A glutamate on a strand of the target lay at the centre of this binding site, with residues from two loops of a nanobody gathered around it. The target was a carrier domain-containing protein from Pyrobaculum, or possibly one domain of it, and the binder was a VHH of 126 residues. The structures and effects on binding described here came from a prediction model and are best taken as reasonable guesses, since none was measured.

Target sequence: MSVDIRVLAKLVASKVGEEPVDLDKILESIGVEMSWIDKITLVQNMEDIEAVYHAVSGKILIRRINH

Starting nanobody: QVQLVESGGGLVQAGGSLRLSCAASGLRSRISAMAWFRRAPGKEREFVAAIRRGSGITYYADSVKGRFTISRDHAKNTVSLQMNSLRPEDTAVYYCAAVRVFIEDSGYDPSGYDYWGQGTRVTVSA

Predicted starting complex, target first:
């Protein structure tokens, strides 16, 4: 992936509301595939987002943090 | 860069109360959860409490349930630990910790956190 991770993080974050959502569903909706490690890096670059990894399911759930 | 600064430690008699605060600076907008750990003399760091920044879900070590309350400031810059009914065994250096991606199974382990404060000393006298 040669796209700037910070630009992609902003795009993905713009699609996140207050309800938790599976990161993979958002990535599918914009046609992006990425490795597990890249997914972690992506969410680490997101602002005002709560990111939780659920080890049992292997899913990363993200939601917007209200201020 | 996230920097964490603890305050509120001190000397208190058993049965008393203290309130610790942790101020976060830098890129705090990337923090998903914050926690308190403590280290008693001669022991390893142990989990005390954690709170998720979005949902507000809290987690407590069994040894502090019912006595300690973790909370977040409405302004989102601080997390606090209200410690009631203090005991001599609560004597420790208390550390604030923060993580960008909260790993539910690892939230009780120091390895689950990215950033650490320098600690604030709490002494509970008999």
């Amino acid at each position: 992936m040669s796209v700037d991770i910070r630009v992609l993080a902003k795009l993905v974050a713009s699609k996140v509301g207050e309800e938790p959502v599976d990161l993979d569903k958002i990535l599918e909706s914009i046609g992006v595939e990425m490795s597990w490690i890249d997914k972690i890096t992506l969410v680490q670059n997101m602002e005002d987002i709560e990111a939780v990894y659920h080890a049992v399911s292997g899913k990363i759930l993200i939601r917007r943090i209200n201020h | 860069q996230v920097q964490l600064v603890e305050s509120g430690g001190g000397l208190v008699q058993a049965g008393g109360s203290l309130r610790l605060s942790c101020a976060a600076s830098g890129l705090r907008s990337r923090i998903s959860a914050m926690a308190w750990f403590r280290r008693a003399p001669g022991k390893e760091r142990e989990f005390v409490a954690a709170i998720r920044r979005g949902s507000g879900i809290t987690y407590y070590a069994d040894s502090v349930k019912g006595r300690f309350t973790i909370s977040r400031d409405h302004a989102k810059n601080t997390v606090s630990l209200q410690m009631n009914s203090l005991r001599p065994e609560d004597t420790a250096v208390y550390y604030c910790a923060a993580v960008r991606v909260f790993i539910e199974d690892s939230g009780y382990d120091p390895s689950g956190y990215d950033y650490w404060g320098q600690g604030t000393r709490v002494t509970v006298s008999a």

Residues are numbered sequentially along each chain, without an antibody numbering scheme. The central glutamate, target Glu50, was contacted by Ser32 of the binder's CDR1 loop and by Arg52, Gly54 and Ser55 of CDR2. CDR1 also lay against target Asn45, Glu47 and Asp48, while CDR3 paired its backbone with that of target Ala51 and Tyr53. Each mutant of the nanobody was made from the running best and compared with it.

The first mutant had valine in place of Ile103, which rested on target Tyr53, and tryptophan in place of Tyr113, which had no lasting contact. Predicted binding was improved, and both substitutions were kept. Val103 still rested on Tyr53, Trp113 found no steady partner, and binder Glu104 now packed against target His54. CDR3 may have settled more closely along the strand, although neither substitution could be credited alone.

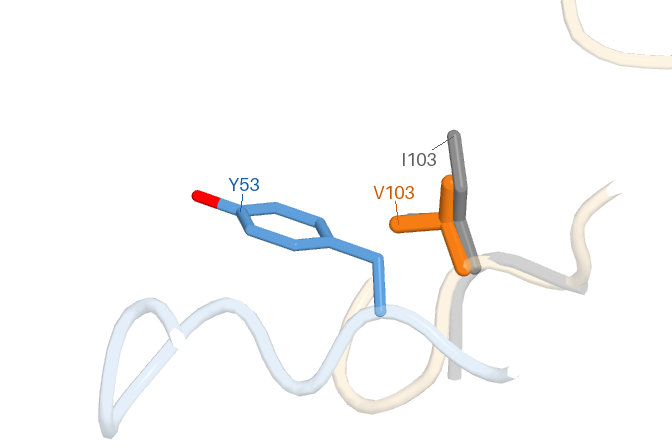
Valine in place of Ile103 beside target Tyr53, with the old side chain gray, the new one orange and the target blue. Only one of the repeated predictions is pictured each time, with dashes for its possible hydrogen bonds; the text follows the consensus of the predictions, so the two can differ.

The next mutant had asparagine in place of Gly112, a CDR3 residue without a steady target contact. It was a better predicted binder and became the running best. Asn112 did not engage the target either, and binder Arg52 lost its packing against target Val52, so the contacts did not explain the gain.

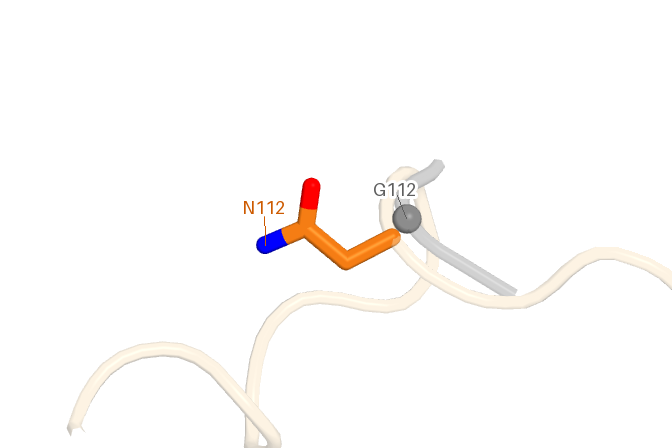
Asparagine in place of Gly112, with no target residue near enough to be drawn.

Aspartate was then put in place of Ser55, which made two hydrogen bonds to target Glu50, one involving backbone. Predicted binding was greatly reduced. The nanobody could no longer be placed reliably, plausibly because a hydrogen-bond donor had given way to a negative charge beside the target's carboxylate.

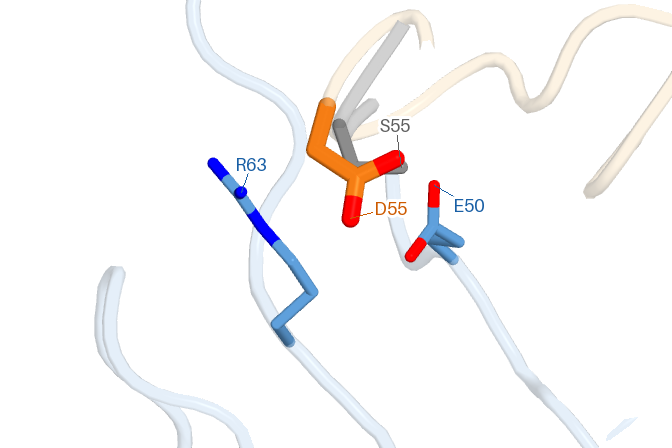
Aspartate in place of Ser55, laid onto the earlier pose, with target Glu50 and Arg63.

Glycine in place of Ser55 altered the same partner of target Glu50. This mutant was a far poorer predicted binder. Gly55 only grazed target Arg63, and both hydrogen bonds were gone. Since no charge had been added, the result suggested that the serine hydroxyl itself mattered, though a more flexible loop may also have contributed.

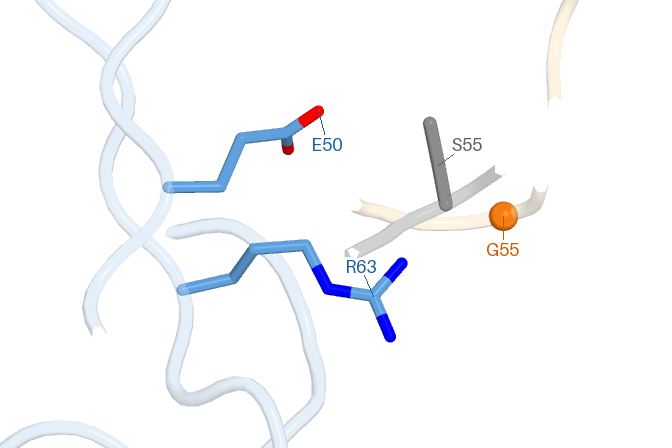
Glycine in place of Ser55, with target Glu50 and Arg63.

Further along CDR2, serine was tried in place of Ile57, which had no persistent contact with the target. The substitution was predicted to impair binding. Ser57 had none either, but binder Ser55 lost a hydrogen bond to target Glu50. The isoleucine may have braced the loop and so positioned its neighbour.

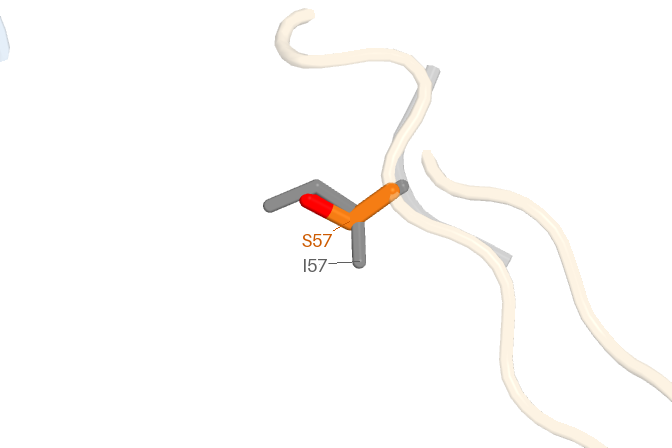
Serine in place of Ile57, with no target residue close enough to show.

A CDR1 mutant combined tryptophan in place of Ile31 with histidine in place of Ser32. The isoleucine only brushed target Ile49 and Ile65, whereas the serine hydrogen-bonded to the backbone of target Ile49 and Ala51 and lay against Glu50 and Ala51. Predicted binding was sharply reduced, and no dependable pose emerged. A ring probably fitted badly so near the target backbone, but the tryptophan could also have been responsible.

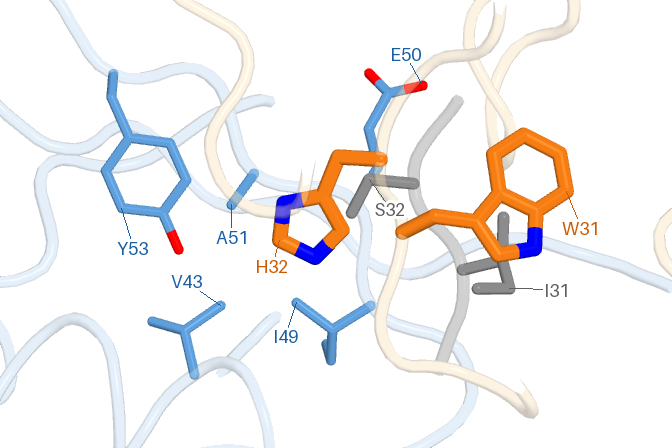
Histidine in place of Ser32 and tryptophan in place of Ile31, with target Val43, Ile49, Glu50, Ala51 and Tyr53.

Another carried threonine in place of Arg28, which had no steady partner, and tyrosine in place of Arg30, which lay against target Asn45 and Glu47 and formed a salt bridge with the latter. It was a better predicted binder, and both substitutions were carried forward. Thr28 remained unengaged, Tyr30 spread across target Asn45, Met46 and Glu47, and binder Arg52 regained target Val52. Broad aromatic packing may have outweighed the lost salt bridge, though the two substitutions were not separated.

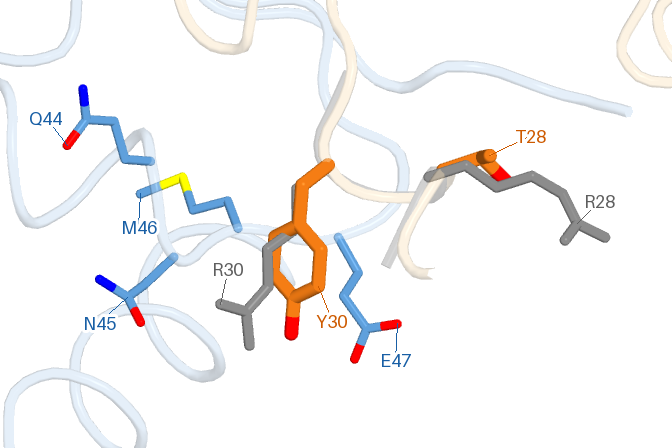
Tyrosine in place of Arg30 and threonine in place of Arg28, with target Gln44, Asn45, Met46 and Glu47.

Asparagine in place of Ser29 came together with threonine in place of Ser55. Ser29 touched and hydrogen-bonded to target Glu47 and paired backbones with Asp48, while Ser55 held target Glu50. Predicted binding was reduced. Asn29 lost the hydrogen bond to Glu47, although binder Tyr30 gained one. Thr55 kept both bonds to Glu50 and reached target Arg63, but binder Arg52 left target Val52. Either larger side chain may have disturbed a close fit.

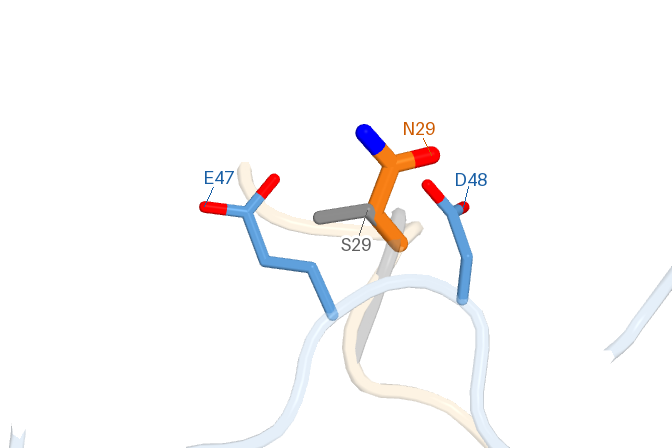
Asparagine in place of Ser29, with target Glu47 and Asp48.

The following mutant had asparagine in place of both Tyr30, which covered target Asn45 to Glu47, and Gly54, whose backbone bonded to target Glu50. It was a much poorer predicted binder, with no well-defined complex. Asparagine offers less packing surface than tyrosine, and any side chain at position 54 might have strained the turn around the glutamate.

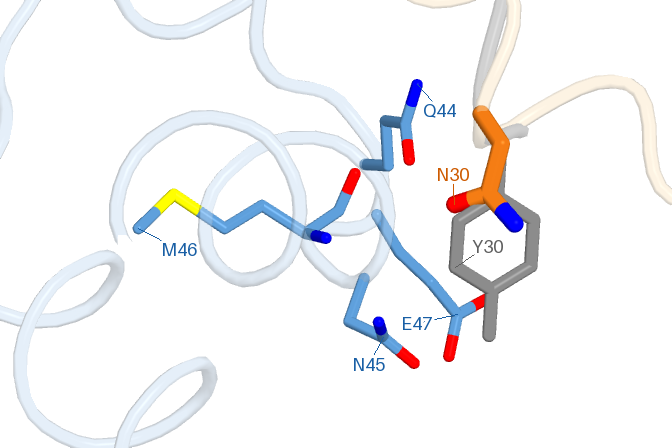
Asparagine in place of Tyr30, laid onto the earlier pose, with target Gln44 to Glu47.

Leucine in place of Gly54 was paired with valine in place of Asp105. The glycine bonded to target Glu50, and the aspartate to the backbone of target Ala55 and Val56. The pair was predicted to impair binding severely. The nanobody adopted a different pose, in which Leu54 packed and hydrogen-bonded with target Glu33 and Val105 had no steady contact. Disturbing polar anchors in two loops may have undone the original arrangement.

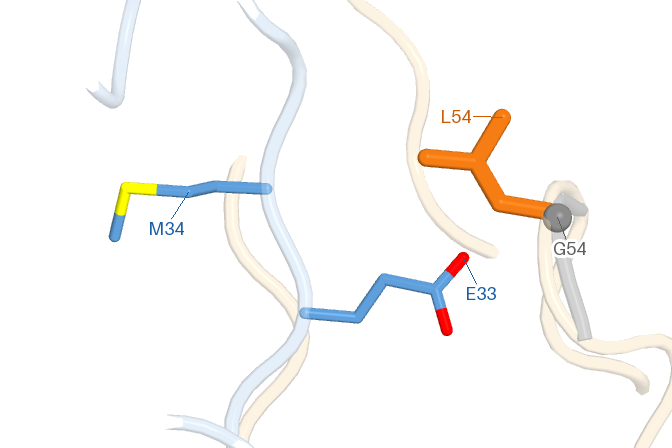
Leucine in place of Gly54, with the earlier binder laid onto the mutant's pose, near target Glu33 and Met34.

Next came glutamate in place of Ile57, which lacked a target partner, and isoleucine in place of Val101, which touched target Ala51. Predicted binding was reduced. Ile101 additionally reached target Ile40, Val43 and Gln44, but binder Asp105 lost its bonds to the target backbone and Arg52 lost target Val52. Because serine at position 57 had also been unfavourable, removing that isoleucine may have been enough to cause the decline.

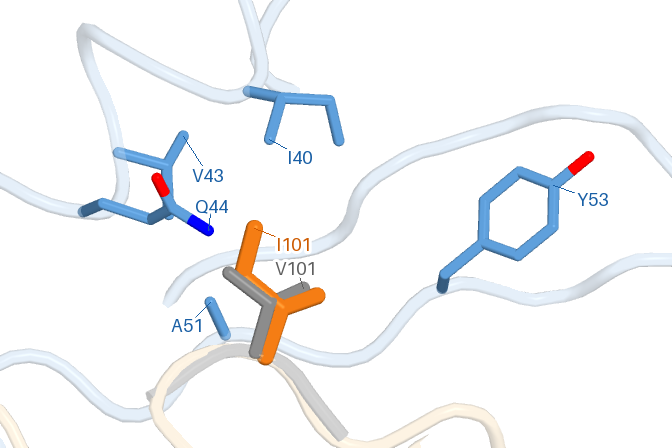
Isoleucine in place of Val101, with target Ile40, Val43, Gln44, Ala51 and Tyr53.

Lysine in place of Tyr30 was combined with histidine in place of Phe102. The tyrosine covered target Asn45 to Glu47, and the phenylalanine leaned on target Val52 while pairing backbones with Ala51 and Tyr53. The mutant was a poorer predicted binder. His102 preserved those contacts, but Lys30 missed target Met46. Binder Glu104 and Asp105 lost hydrogen bonds to target His54 and Ala55 respectively, although Asp105 gained packing against Val56. Both new residues probably offered less useful nonpolar surface.

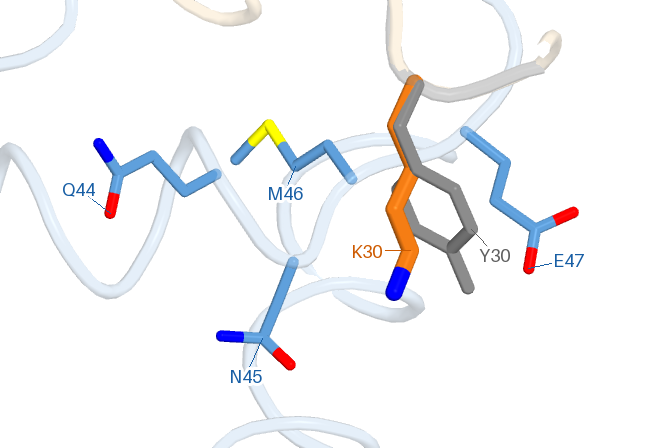
Lysine in place of Tyr30, with target Gln44 to Glu47.

Phenylalanine in place of Tyr30 and methionine in place of Asp105 changed the partners of target Asn45 to Glu47 and of the Ala55 and Val56 backbone. Predicted binding was greatly reduced. The pose changed, leaving Phe30 against target Ile37 and Met105 without a lasting contact. Both mutants lacking Asp105 thus changed pose, which pointed to its carboxylate as an anchor, though neither isolated it.

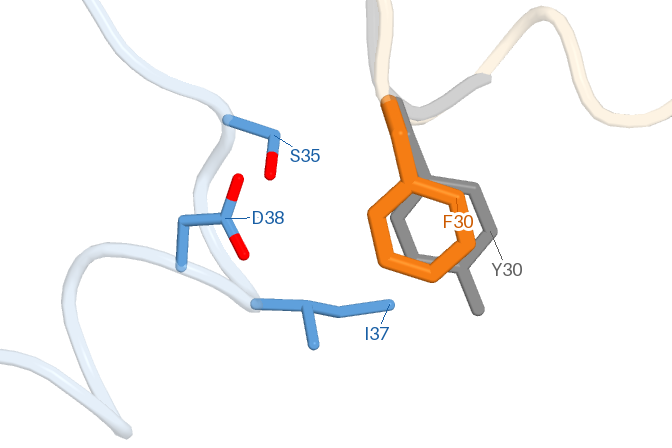
Phenylalanine in place of Tyr30, with the earlier binder laid onto the mutant's pose, near target Ser35, Ile37 and Asp38.

Leucine was then tried in place of Val101, the neighbour of target Ala51. Predicted binding was essentially unchanged, and the running best kept its valine. Leu101 touched target Ile40, Val43, Ala51, Val52 and Tyr53. This hydrophobic patch apparently had room for a larger side chain but gave no net reward for filling it.

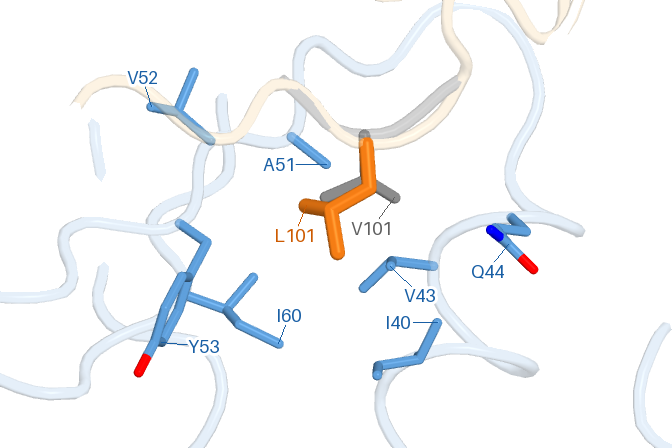
Leucine in place of Val101, with target residues including Ile40, Val43, Ala51, Val52 and Tyr53.

Another mutant had tryptophan in place of Ser32, which bonded to the target backbone on either side of Glu50, and asparagine in place of Arg52, which formed a salt bridge with that glutamate and touched target Val52. It was a far poorer predicted binder, and its position on the target was uncertain. Crowding by the indole, loss of the charge pair, or both could have been the cause.

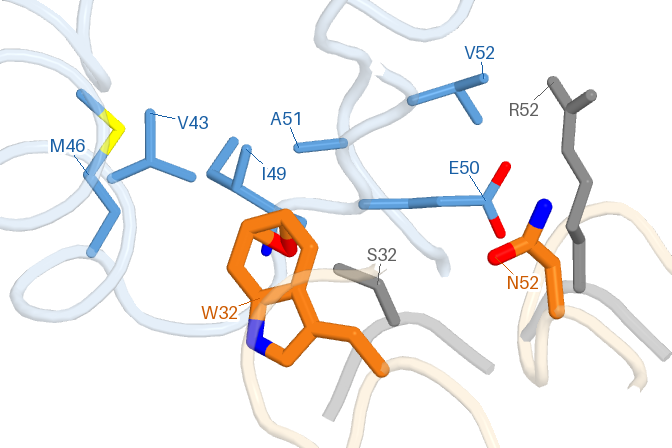
Tryptophan in place of Ser32 and asparagine in place of Arg52, with target Val43, Met46 and Ile49 to Val52.

Glycine in place of Ser32 and alanine in place of Gly54 changed two residues in direct contact with target Glu50. Together they were predicted to impair binding greatly. No reliable complex was found, despite the modest changes in size. The missing hydroxyl may have released the target strand, or the added methyl may have distorted the CDR2 turn.

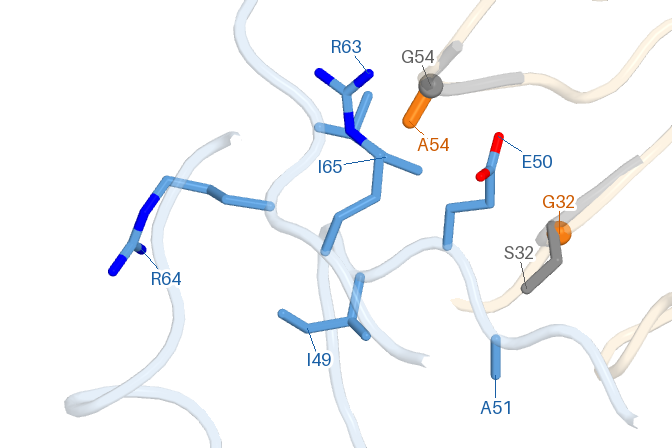
Glycine in place of Ser32 and alanine in place of Gly54, laid onto the earlier pose, with target Ile49 to Ala51 and Arg63 to Ile65.

In CDR3, aspartate was put in place of Glu104, which paired backbones with target Tyr53 and both packed against and hydrogen-bonded to target His54. Predicted binding was sharply reduced, and the pose became uncertain. Aspartate keeps the charge but is one methylene shorter, so reach was probably what mattered.

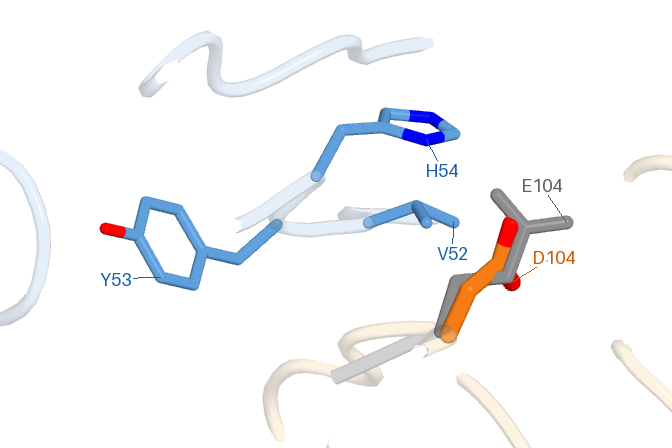
Aspartate in place of Glu104, laid onto the earlier pose, with target Val52, Tyr53 and His54.

Aspartate in place of Tyr30, the residue covering target Asn45 to Glu47, accompanied phenylalanine in place of Ser32, the partner of the target's Ile49 and Ala51 backbone. The result was a much poorer predicted binder that could not be positioned with confidence. The aspartate may have been repelled by target Glu47, and the phenyl ring was probably too large for the serine's niche.

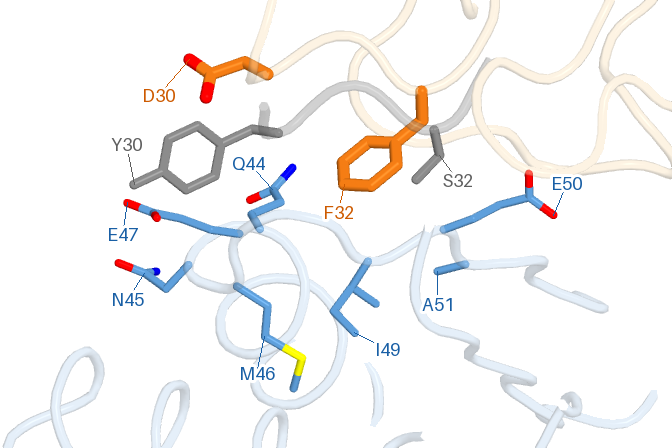
Phenylalanine in place of Ser32 and aspartate in place of Tyr30, with target Gln44 to Glu47 and Ile49 to Ala51.

Asparagine in place of Ser29, which engaged target Glu47 and Asp48, was also paired with lysine in place of Val101, which touched target Ala51. Predicted binding was greatly reduced, with no trustworthy pose. The earlier Asn29 mutant had suffered less, so suspicion fell mainly on the lysine, whose charge would have faced a hydrophobic patch.

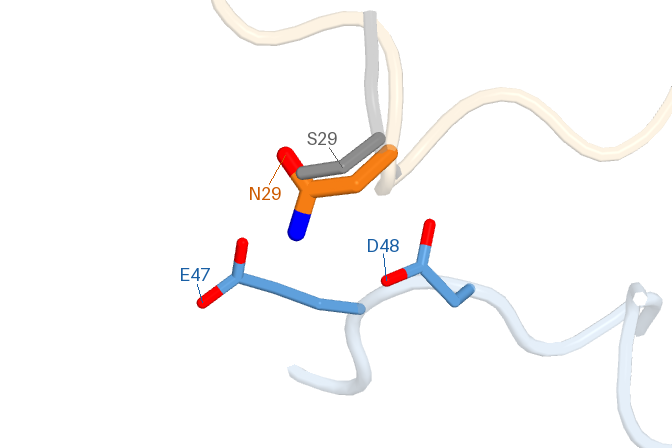
Asparagine in place of Ser29, laid onto the earlier pose, with target Glu47 and Asp48.

The best design overall carried Thr28, Tyr30, Val103, Asn112 and Trp113. It was a far better predicted binder than the starting nanobody, and its interface was modelled with confidence.

Final nanobody: QVQLVESGGGLVQAGGSLRLSCAASGLTSYISAMAWFRRAPGKEREFVAAIRRGSGITYYADSVKGRFTISRDHAKNTVSLQMNSLRPEDTAVYYCAAVRVFVEDSGYDPSNWDYWGQGTRVTVSA

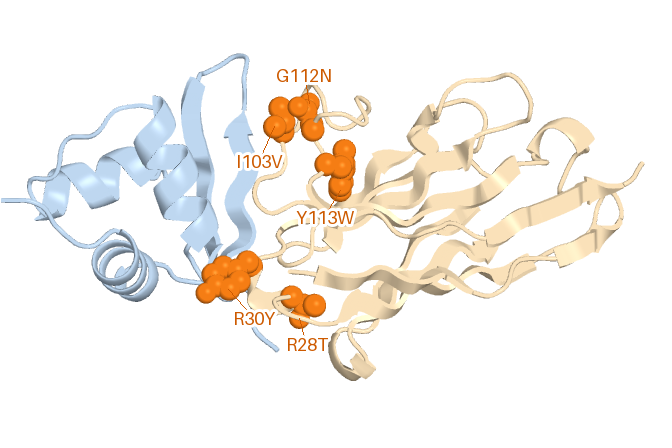
The whole final complex, with the target pale blue, the binder pale orange and the side chains that differ from the start as orange spheres.

The predictions favoured a binder that surrounded target Glu50 with a positive Arg52, a compact Gly54 and the small hydroxyl side chains of Ser32 and Ser55, with Ile57 perhaps supporting CDR2. Along target Asn45 to Asp48, they favoured Ser29 for hydrogen bonding and Tyr30 for broad packing. In CDR3, the preferred design paired the backbone of Phe102 and Glu104 with the target strand and had aliphatic residues at 101 and 103, a glutamate long enough to reach target His54, and Asp105 to bond with the target loop beyond.

The features to avoid were an acid or a missing hydroxyl at binder position 55, serine at 57 and a shorter acid at 104, each seen in a single substitution. On the less certain evidence of paired substitutions, the predictions also disfavoured bulk at 32, a side chain at 54, small polar or charged residues at 30, a charge at 101 and a nonpolar residue at 105.